The starting design is a nanobody that sits against a mostly helical face of its target, a bacterial abortive infection protein-like C-terminal domain-containing protein.

Starting nanobody: EVQLVESGGGLVQAGGSLRLSCVASGIKSGDLYVAWYRQPPGNERDWVATITEETPYLADSVKGRFTVSRDNAKNTLYLQMNSLEPEDTATYYCWDIVDNIWGQGTLVTVSS

Target: MADSITAHFRFQMTGARAALAEGPIAEAIEQQITAIENTLESVPDFAFDLSKTLVESVCKTVLADIGQPADPNWDAPKLLRETTNRLSLLPRNHPDPQKARESVEKTIRGLLQTIQGLCELRNNYGLASHGRDTFTARLDLRQATLAAQAADTIVSFLYRIHRDALVQAPGVRVYYEDHTDFNDAFDRTYEVVKFGELELLPSRVLFHADREAYKTALNEFLEREGMNGGDDANANGALE

Folding the sequences together gives this model.
Amino acid sequence: MADSITAHFRFQMTGARAALAEGPIAEAIEQQITAIENTLESVPDFAFDLSKTLVESVCKTVLADIGQPADPNWDAPKLLRETTNRLSLLPRNHPDPQKARESVEKTIRGLLQTIQGLCELRNNYGLASHGRDTFTARLDLRQATLAAQAADTIVSFLYRIHRDALVQAPGVRVYYEDHTDFNDAFDRTYEVVKFGELELLPSRVLFHADREAYKTALNEFLEREGMNGGDDANANGALE
Amino acid sequence: EVQLVESGGGLVQAGGSLRLSCVASGIKSGDLYVAWYRQPPGNERDWVATITEETPYLADSVKGRFTVSRDNAKNTLYLQMNSLEPEDTATYYCWDIVDNIWGQGTLVTVSS
């Protein structure tokens, strides 16, 4: 079993695929991932070029989904920078958000620089490497694999952050464990629900019995918490 | 469903030229991801060519003699074969990289 897998192992963009599986799949992005996976060993130059294209496609998709479509004239570094600027790269309650955000932004830019450096090297010498022999193919495979791995990491991270932001918007999926402050406040307001020896928290009962009522109460709670800082959000969205 | 139809094969004298076409139908939104392969009589299929948006990729055995191009409006991949040699005799196939689908092939015979 394991020896068969090792002998026929094919590279897979498991991070990107896991992130995309959690929501609607953009057909073009899934096709790009499949094309990279199916050509990495046989036509590594082609897979290499597609890895950069994949990062660009995901950035454009994320920007379009948030209503801020990319400028067609942006190059890849600008495109990635604008995408990351518009995403919340850290959990809301991170204890040291400024330094951590800067470090995450540097890491993401470093991964893009890895792809761009490999693309520049290949472009400067690409005509010499477009042909195929066994030795040349092995060298191109290593470079293409590195680019595909970097693309997998970037895409997985950006898309997962994008999906997490969508889930927390009103009217989208919520997870009980993500809202401890609300759950505790709700549970202090209402009494424990008892059936004999079984005790159920009111927040958990609401979450399971009527998910839409739970979301409504959560949204009202978040609005009260946002009232302490809600002037900034309302100034942006509320046209008095 | 994706379907691939190759055409343009035939009998040609050594030194001659042929242009093969691969027309794809059933392509959803997105780019055309298709490659040319060939299978000489009694041998395995060998990769010949593919193209991204602008960048062609060709096997060493055909570099300088073959070119590859695409027409996205027609969902068609072309293989221009010049300076044909008897060793180029093969059935030429399109391969849909995404769906792993092969066309039925078009036979090219290069006579001495």

Residues are numbered sequentially along each chain, without an antibody scheme. The binder's Tyr33 in CDR1, Thr50, Thr52 and Tyr57 in CDR2, and Ile97 in CDR3 gather around target Phe46. CDR3 also lies along the target's helical stretch from Gln31 to Thr39, while framework residues Trp47 and Asp60 meet the target's loop residues Val43 and Arg132.

All structures and outcomes here come from computer prediction, and none has been measured. Each mutant is made from the parent sequence, meaning the best design so far, and compared with it.

## Leucine at 97

Should we expect I97L to leave binding intact, or change it? It changes predicted binding greatly, for the worse. Binder Ile97 rests against target Ala35, Thr39 and Phe46, with a backbone hydrogen bond to Asn38. With leucine, the nanobody cannot be placed reliably. The two side chains are equal in size but branch at different carbons, which suggests that shape matters here.

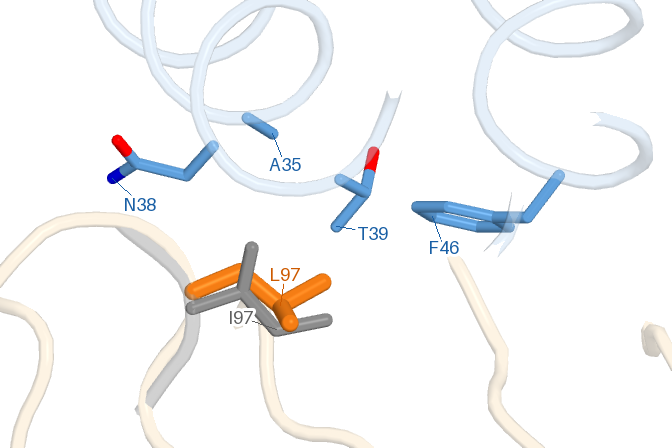
I97L, with the old side chain in gray, the new one in orange, and target Ala35, Asn38, Thr39 and Phe46 in blue. Dashes in these pictures mark polar contacts in a single prediction; the description keeps to bonds found in a majority of the models.

## Phenylalanine at 50

Does T50F reduce how well the binder holds onto the target? Yes, the modelled hold is sharply reduced. The binder's small Thr50 touches target Phe46, and the mutant has no dependable binding arrangement. Two aromatic rings can pack well together, but there is probably no room for another here.

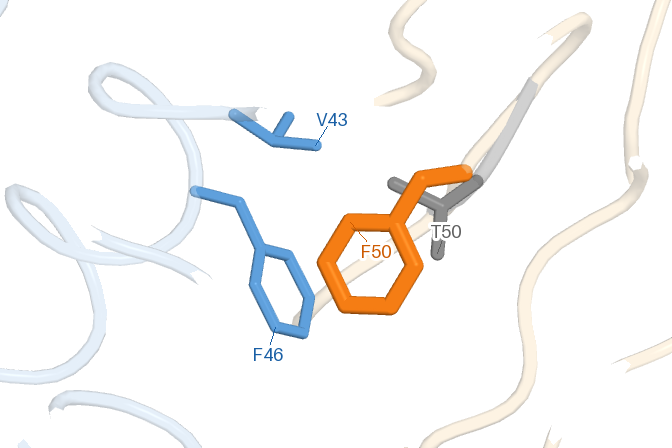
T50F, overlaid on the parent's pose, beside target Val43 and Phe46.

## Valine at 57

Is it true that the Y57V mutant and the parent sequence bind about equally? No, the mutant is predicted to bind far worse. Binder Tyr57 lies against target Asp45, Phe46 and Asp49 and hydrogen bonds to Asp49. Valine has neither the broad ring nor the hydroxyl, which may be why no convincing complex emerges.

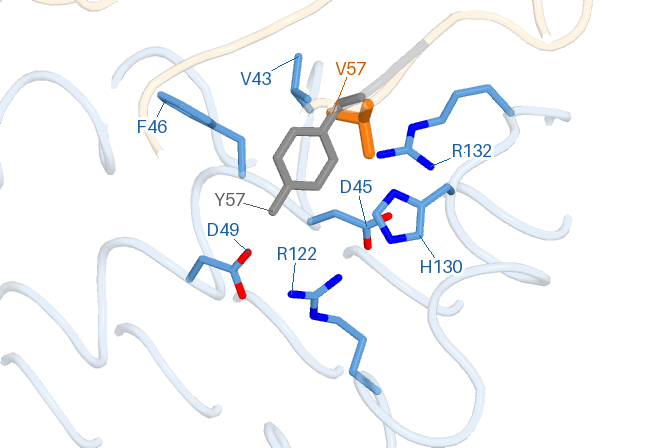
Y57V, laid onto the parent's pose, among target residues including Asp45, Phe46 and Asp49.

## Threonine at 30, arginine at 57

Will the target be bound less tightly after G30T+Y57R? Yes, far less tightly in the prediction. Binder Gly30 only grazes target Gln31, whereas Tyr57 has the packing and hydrogen bond just described. Arginine might seem suited to target Asp45 and Asp49, yet the mutant's placement is uncertain. Losing the ring is a plausible cause, though the two mutations cannot be separated.

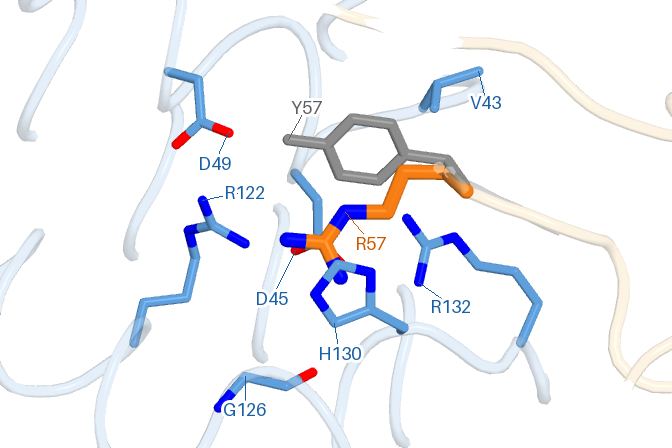
Y57R, superimposed on the parent's pose, near target Asp45, Asp49, Arg122 and Arg132.

## Tyrosine at 52, methionine at 57

Should T52Y+Y57M preserve binding, or alter it? Computed binding becomes much worse. Binder Thr52 and Tyr57 both contact target Phe46, and with both replaced there is no trustworthy pose. Tyrosine may crowd position 52, and methionine cannot reproduce the hydroxyl's bond to target Asp49. Either or both could be responsible.

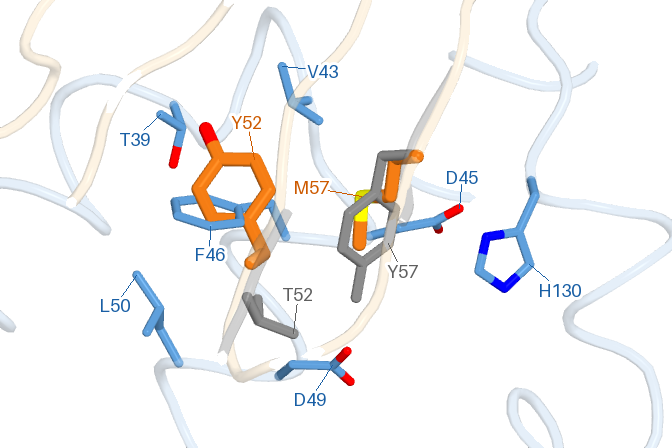
T52Y+Y57M, overlaid on the parent's pose, with target Asp45, Phe46, Asp49 and Leu50.

## Arginine at 33

Does Y33R loosen the binder's hold? Yes, the predicted hold is far weaker. Binder Tyr33 covers a nonpolar patch formed by target Ala35, Phe46 and Leu50. Arginine brings a charge that this patch is probably ill suited to bury, and the mutant finds no clear seat. The starting design remains the parent sequence.

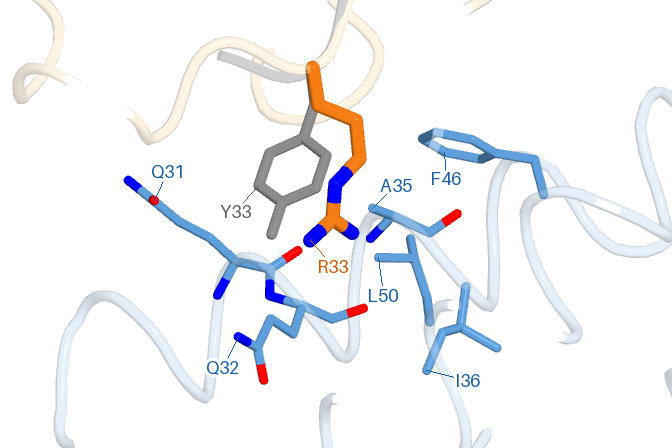
Y33R, laid onto the parent's pose, facing target Ala35, Phe46 and Leu50.

## Lysine at 55

The T55K mutant and the parent sequence bind about equally: true or false? False, as the mutant is predicted to bind better. Binder Thr55 hardly reaches target Asp49, but lysine forms a salt bridge with it. A longer, positive side chain appears to turn a marginal contact into a useful one. T55K is carried forward.

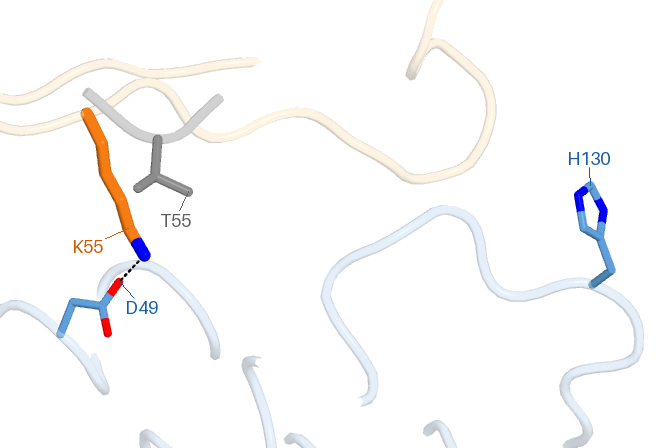
T55K beside target Asp49 and His130.

## Threonine at 99, lysine at 100

Will D99T+N100K leave the target less tightly bound? No, it is modelled as more tightly bound. Binder position 99 makes no lasting contact before or after. Nor does Asn100, but Lys100 settles against target Asn38, although near the like charge of target Arg10. Elsewhere, binder Lys28 gains contact with target Glu27, binder Tyr37 loses a hydrogen bond to target Ser42, and binder Trp95 leaves target Asn38.

The new packing may outweigh the losses, or a more positive binder may suit a face bearing several acidic residues. Neither mutation can be credited alone, and both join T55K in the parent sequence.

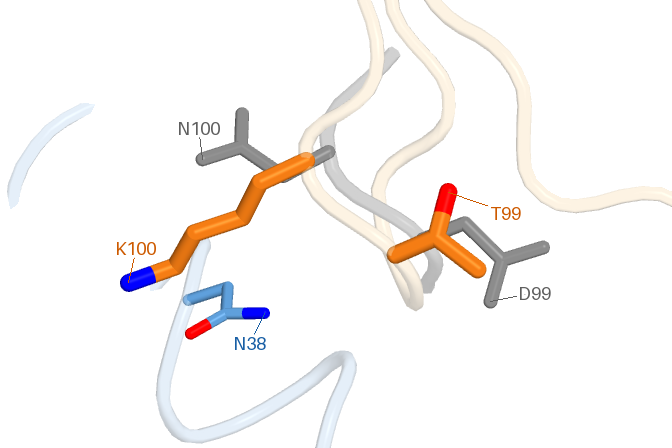
D99T+N100K with target Asn38.

## Isoleucine at 33

Would you expect Y33I to leave binding as it is, or change it? Predicted binding changes, much for the worse. Binder Ile33 still touches target Phe46 but gives up the tyrosine's contacts with target Ala35 and Leu50. Being hydrophobic seems insufficient without the reach to span this patch.

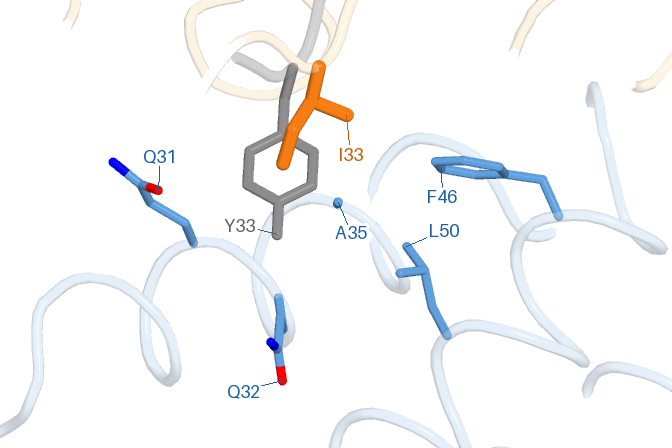
Y33I near target Ala35, Phe46 and Leu50.

## Valine at 97

Does I97V weaken the grip on the target? Yes, the computed grip is weaker. Binder Val97 keeps the contacts with target Ala35 and Thr39 and the backbone hydrogen bond to Asn38, but no longer reaches Phe46. Valine is one carbon smaller than isoleucine, and that carbon probably earns its place by touching the target's ring.

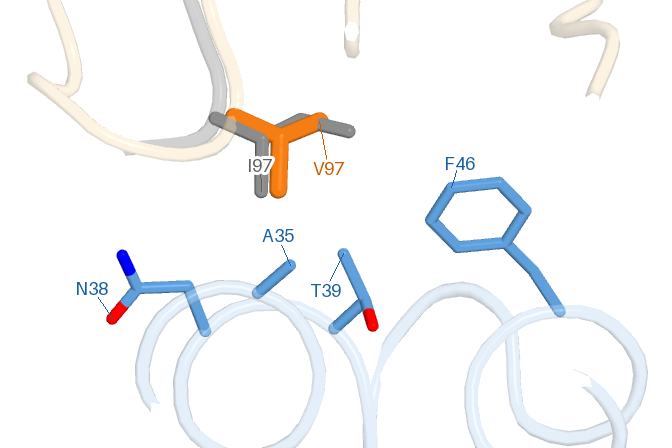
I97V among target Ala35, Asn38, Thr39 and Phe46.

## Serines at 30 and 97

Is it fair to say that G30S+I97S binds about as well as the parent sequence? No, it is expected to bind far worse. Binder Gly30 has only a glancing contact with target Gln31 to lose, while Ile97 packs against target Ala35, Thr39 and Phe46. The mutant cannot be positioned with confidence. Small, polar serine at 97 is the likelier culprit given the other substitutions there, but G30S may contribute.

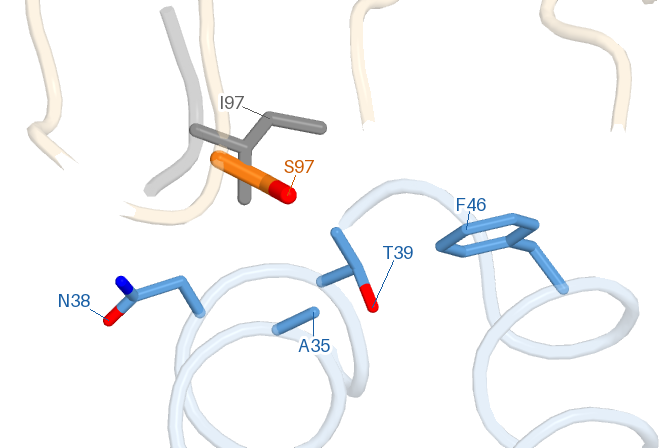
I97S with target Ala35, Asn38, Thr39 and Phe46.

## Leucine at 30

Will the target be held less tightly after G30L? Yes, less tightly according to the prediction. Binder Gly30 brushes target Gln31, and leucine, despite its size, makes no consistent contact. The contacts explain little here. Glycine may permit a CDR1 backbone shape that leucine disfavors.

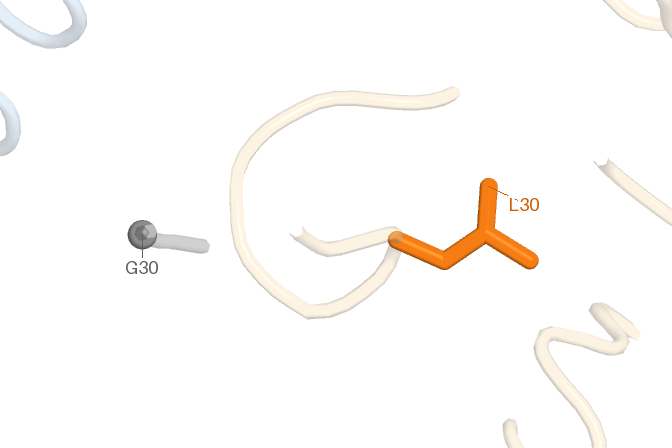
G30L, with the parent laid onto the mutant's pose and no target residue close enough to draw.

## Isoleucine at 52

Should we expect binding to stay the same with T52I, or shift? Modelled binding shifts a long way, for the worse. Binder residue 52 contacts target Phe46 either way, while binder Lys28 loses its contact with target Glu27. That hardly accounts for so large a drop. As both isoleucine and the earlier tyrosine are bulkier than threonine, limited space is one possibility.

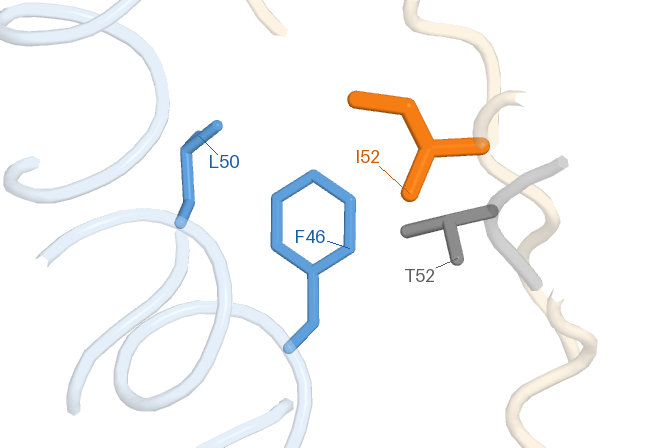
T52I next to target Phe46 and Leu50.

## Leucine at 98

Does V98L reduce the binder's hold on the target? No, the predicted hold becomes firmer. Binder Val98 lies against target Gln31 and Thr34, and leucine keeps both while adding Ala35. The longer nonpolar side chain seems to cover the helix more fully. V98L enters the parent sequence.

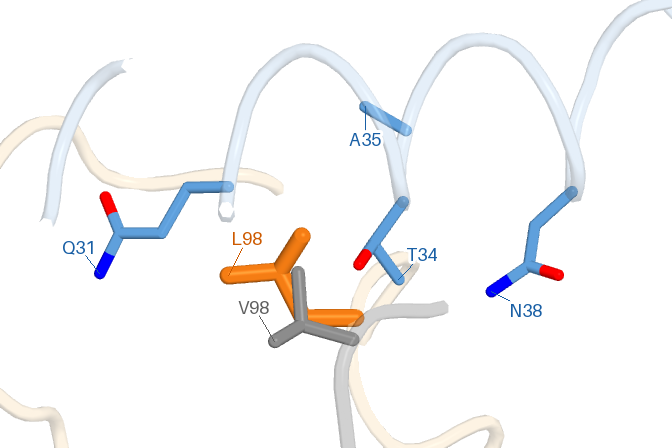
V98L along target Gln31, Thr34, Ala35 and Asn38.

## Valine at 98, glutamine at 100

The L98V+K100Q mutant binds about as well as the parent sequence: true or false? False, since its computed binding is worse. Back as valine, binder residue 98 keeps target Gln31 but loses Thr34 and Ala35. Binder Gln100 still meets target Asn38 and removes the like charge near Arg10. Target Gln31 also gains a hydrogen bond from binder Ser29 and loses contact with binder Tyr33.

Any relief of repulsion apparently fails to offset the lost packing, although this comparison does not isolate K100Q. The binder keeps Leu98 and Lys100.

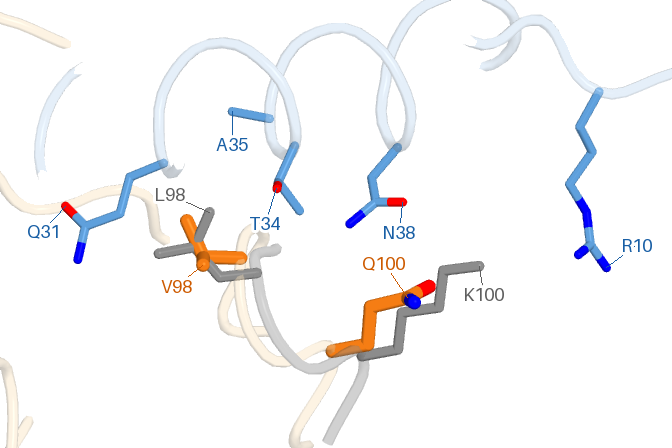
L98V+K100Q with target Arg10, Gln31, Thr34, Ala35 and Asn38.

## Valine at 33

Will the target be bound less tightly after Y33V? Yes, predicted binding is far looser. In the current parent sequence, binder Tyr33 touches target Gln31, Ala35 and Phe46, whereas valine keeps no stable contact. As with isoleucine, a short branched side chain seems unable to stand in for the ring.

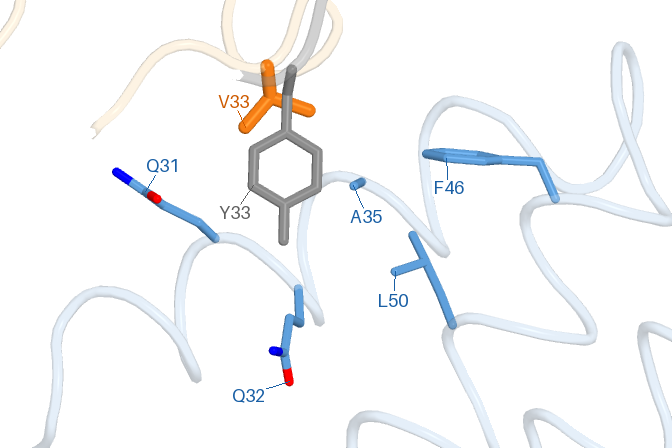
Y33V opposite target Gln31, Ala35 and Phe46.

## Glutamate at 31

Should D31E leave binding intact, or change it? It leaves predicted binding about the same. Binder residue 31 only skims target Gln31, whether as aspartate or glutamate. The charge is unchanged and the added length finds no new partner, which probably explains the result. The parent sequence retains Asp31.

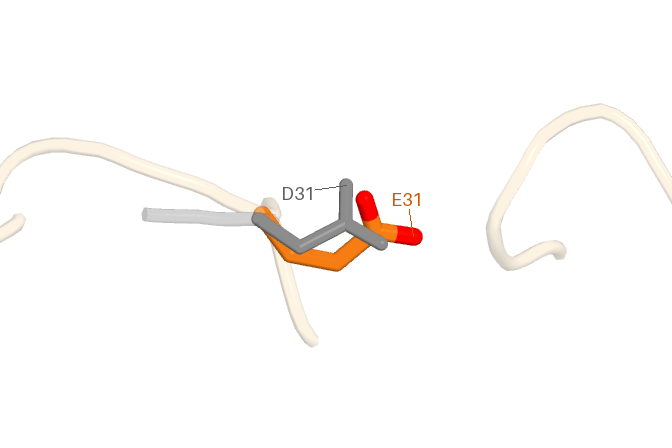
D31E, with no target residue near enough to be shown.

## What this target wants

The best design carries T55K+D99T+N100K+V98L. It is predicted to bind far better than the starting nanobody, with a confidently modelled interface.

Final nanobody: EVQLVESGGGLVQAGGSLRLSCVASGIKSGDLYVAWYRQPPGNERDWVATITEEKPYLADSVKGRFTVSRDNAKNTLYLQMNSLEPEDTATYYCWDILTKIWGQGTLVTVSS

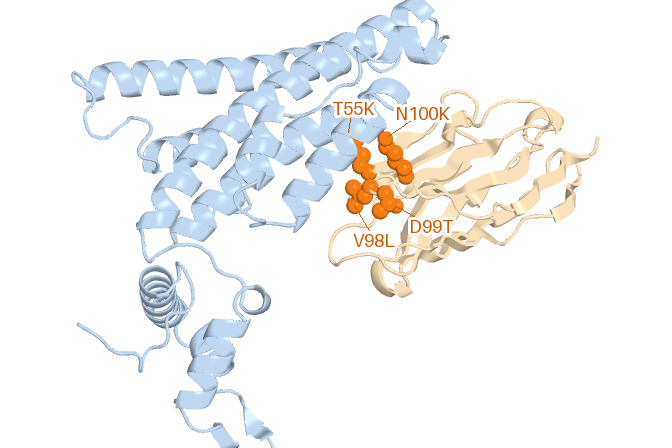
The final complex, with the target in pale blue, the binder in pale orange and the side chains that differ from the start as orange spheres.

The predictions favor preserving a close fit around target Phe46. On the binder, that means a broad aromatic Tyr33, small threonines at 50 and 52, Tyr57 with its ring and its hydrogen bond to target Asp49, and the particular length and branching of Ile97.

The predicted gains lie around that core: a positive Lys55 that reaches target Asp49, and a longer nonpolar Leu98 across target Gln31, Thr34 and Ala35. Binder Thr99 and Lys100 are favored as a pair, with the lysine against target Asn38 despite nearby Arg10.

The predictions argue against adding bulk at binder positions 50 and 52, trading either tyrosine for an aliphatic or charged residue, or replacing Gly30 with leucine. Even conservative swaps at 97 fare poorly. They point toward keeping the residues that surround target Phe46 and extending contacts at the rim.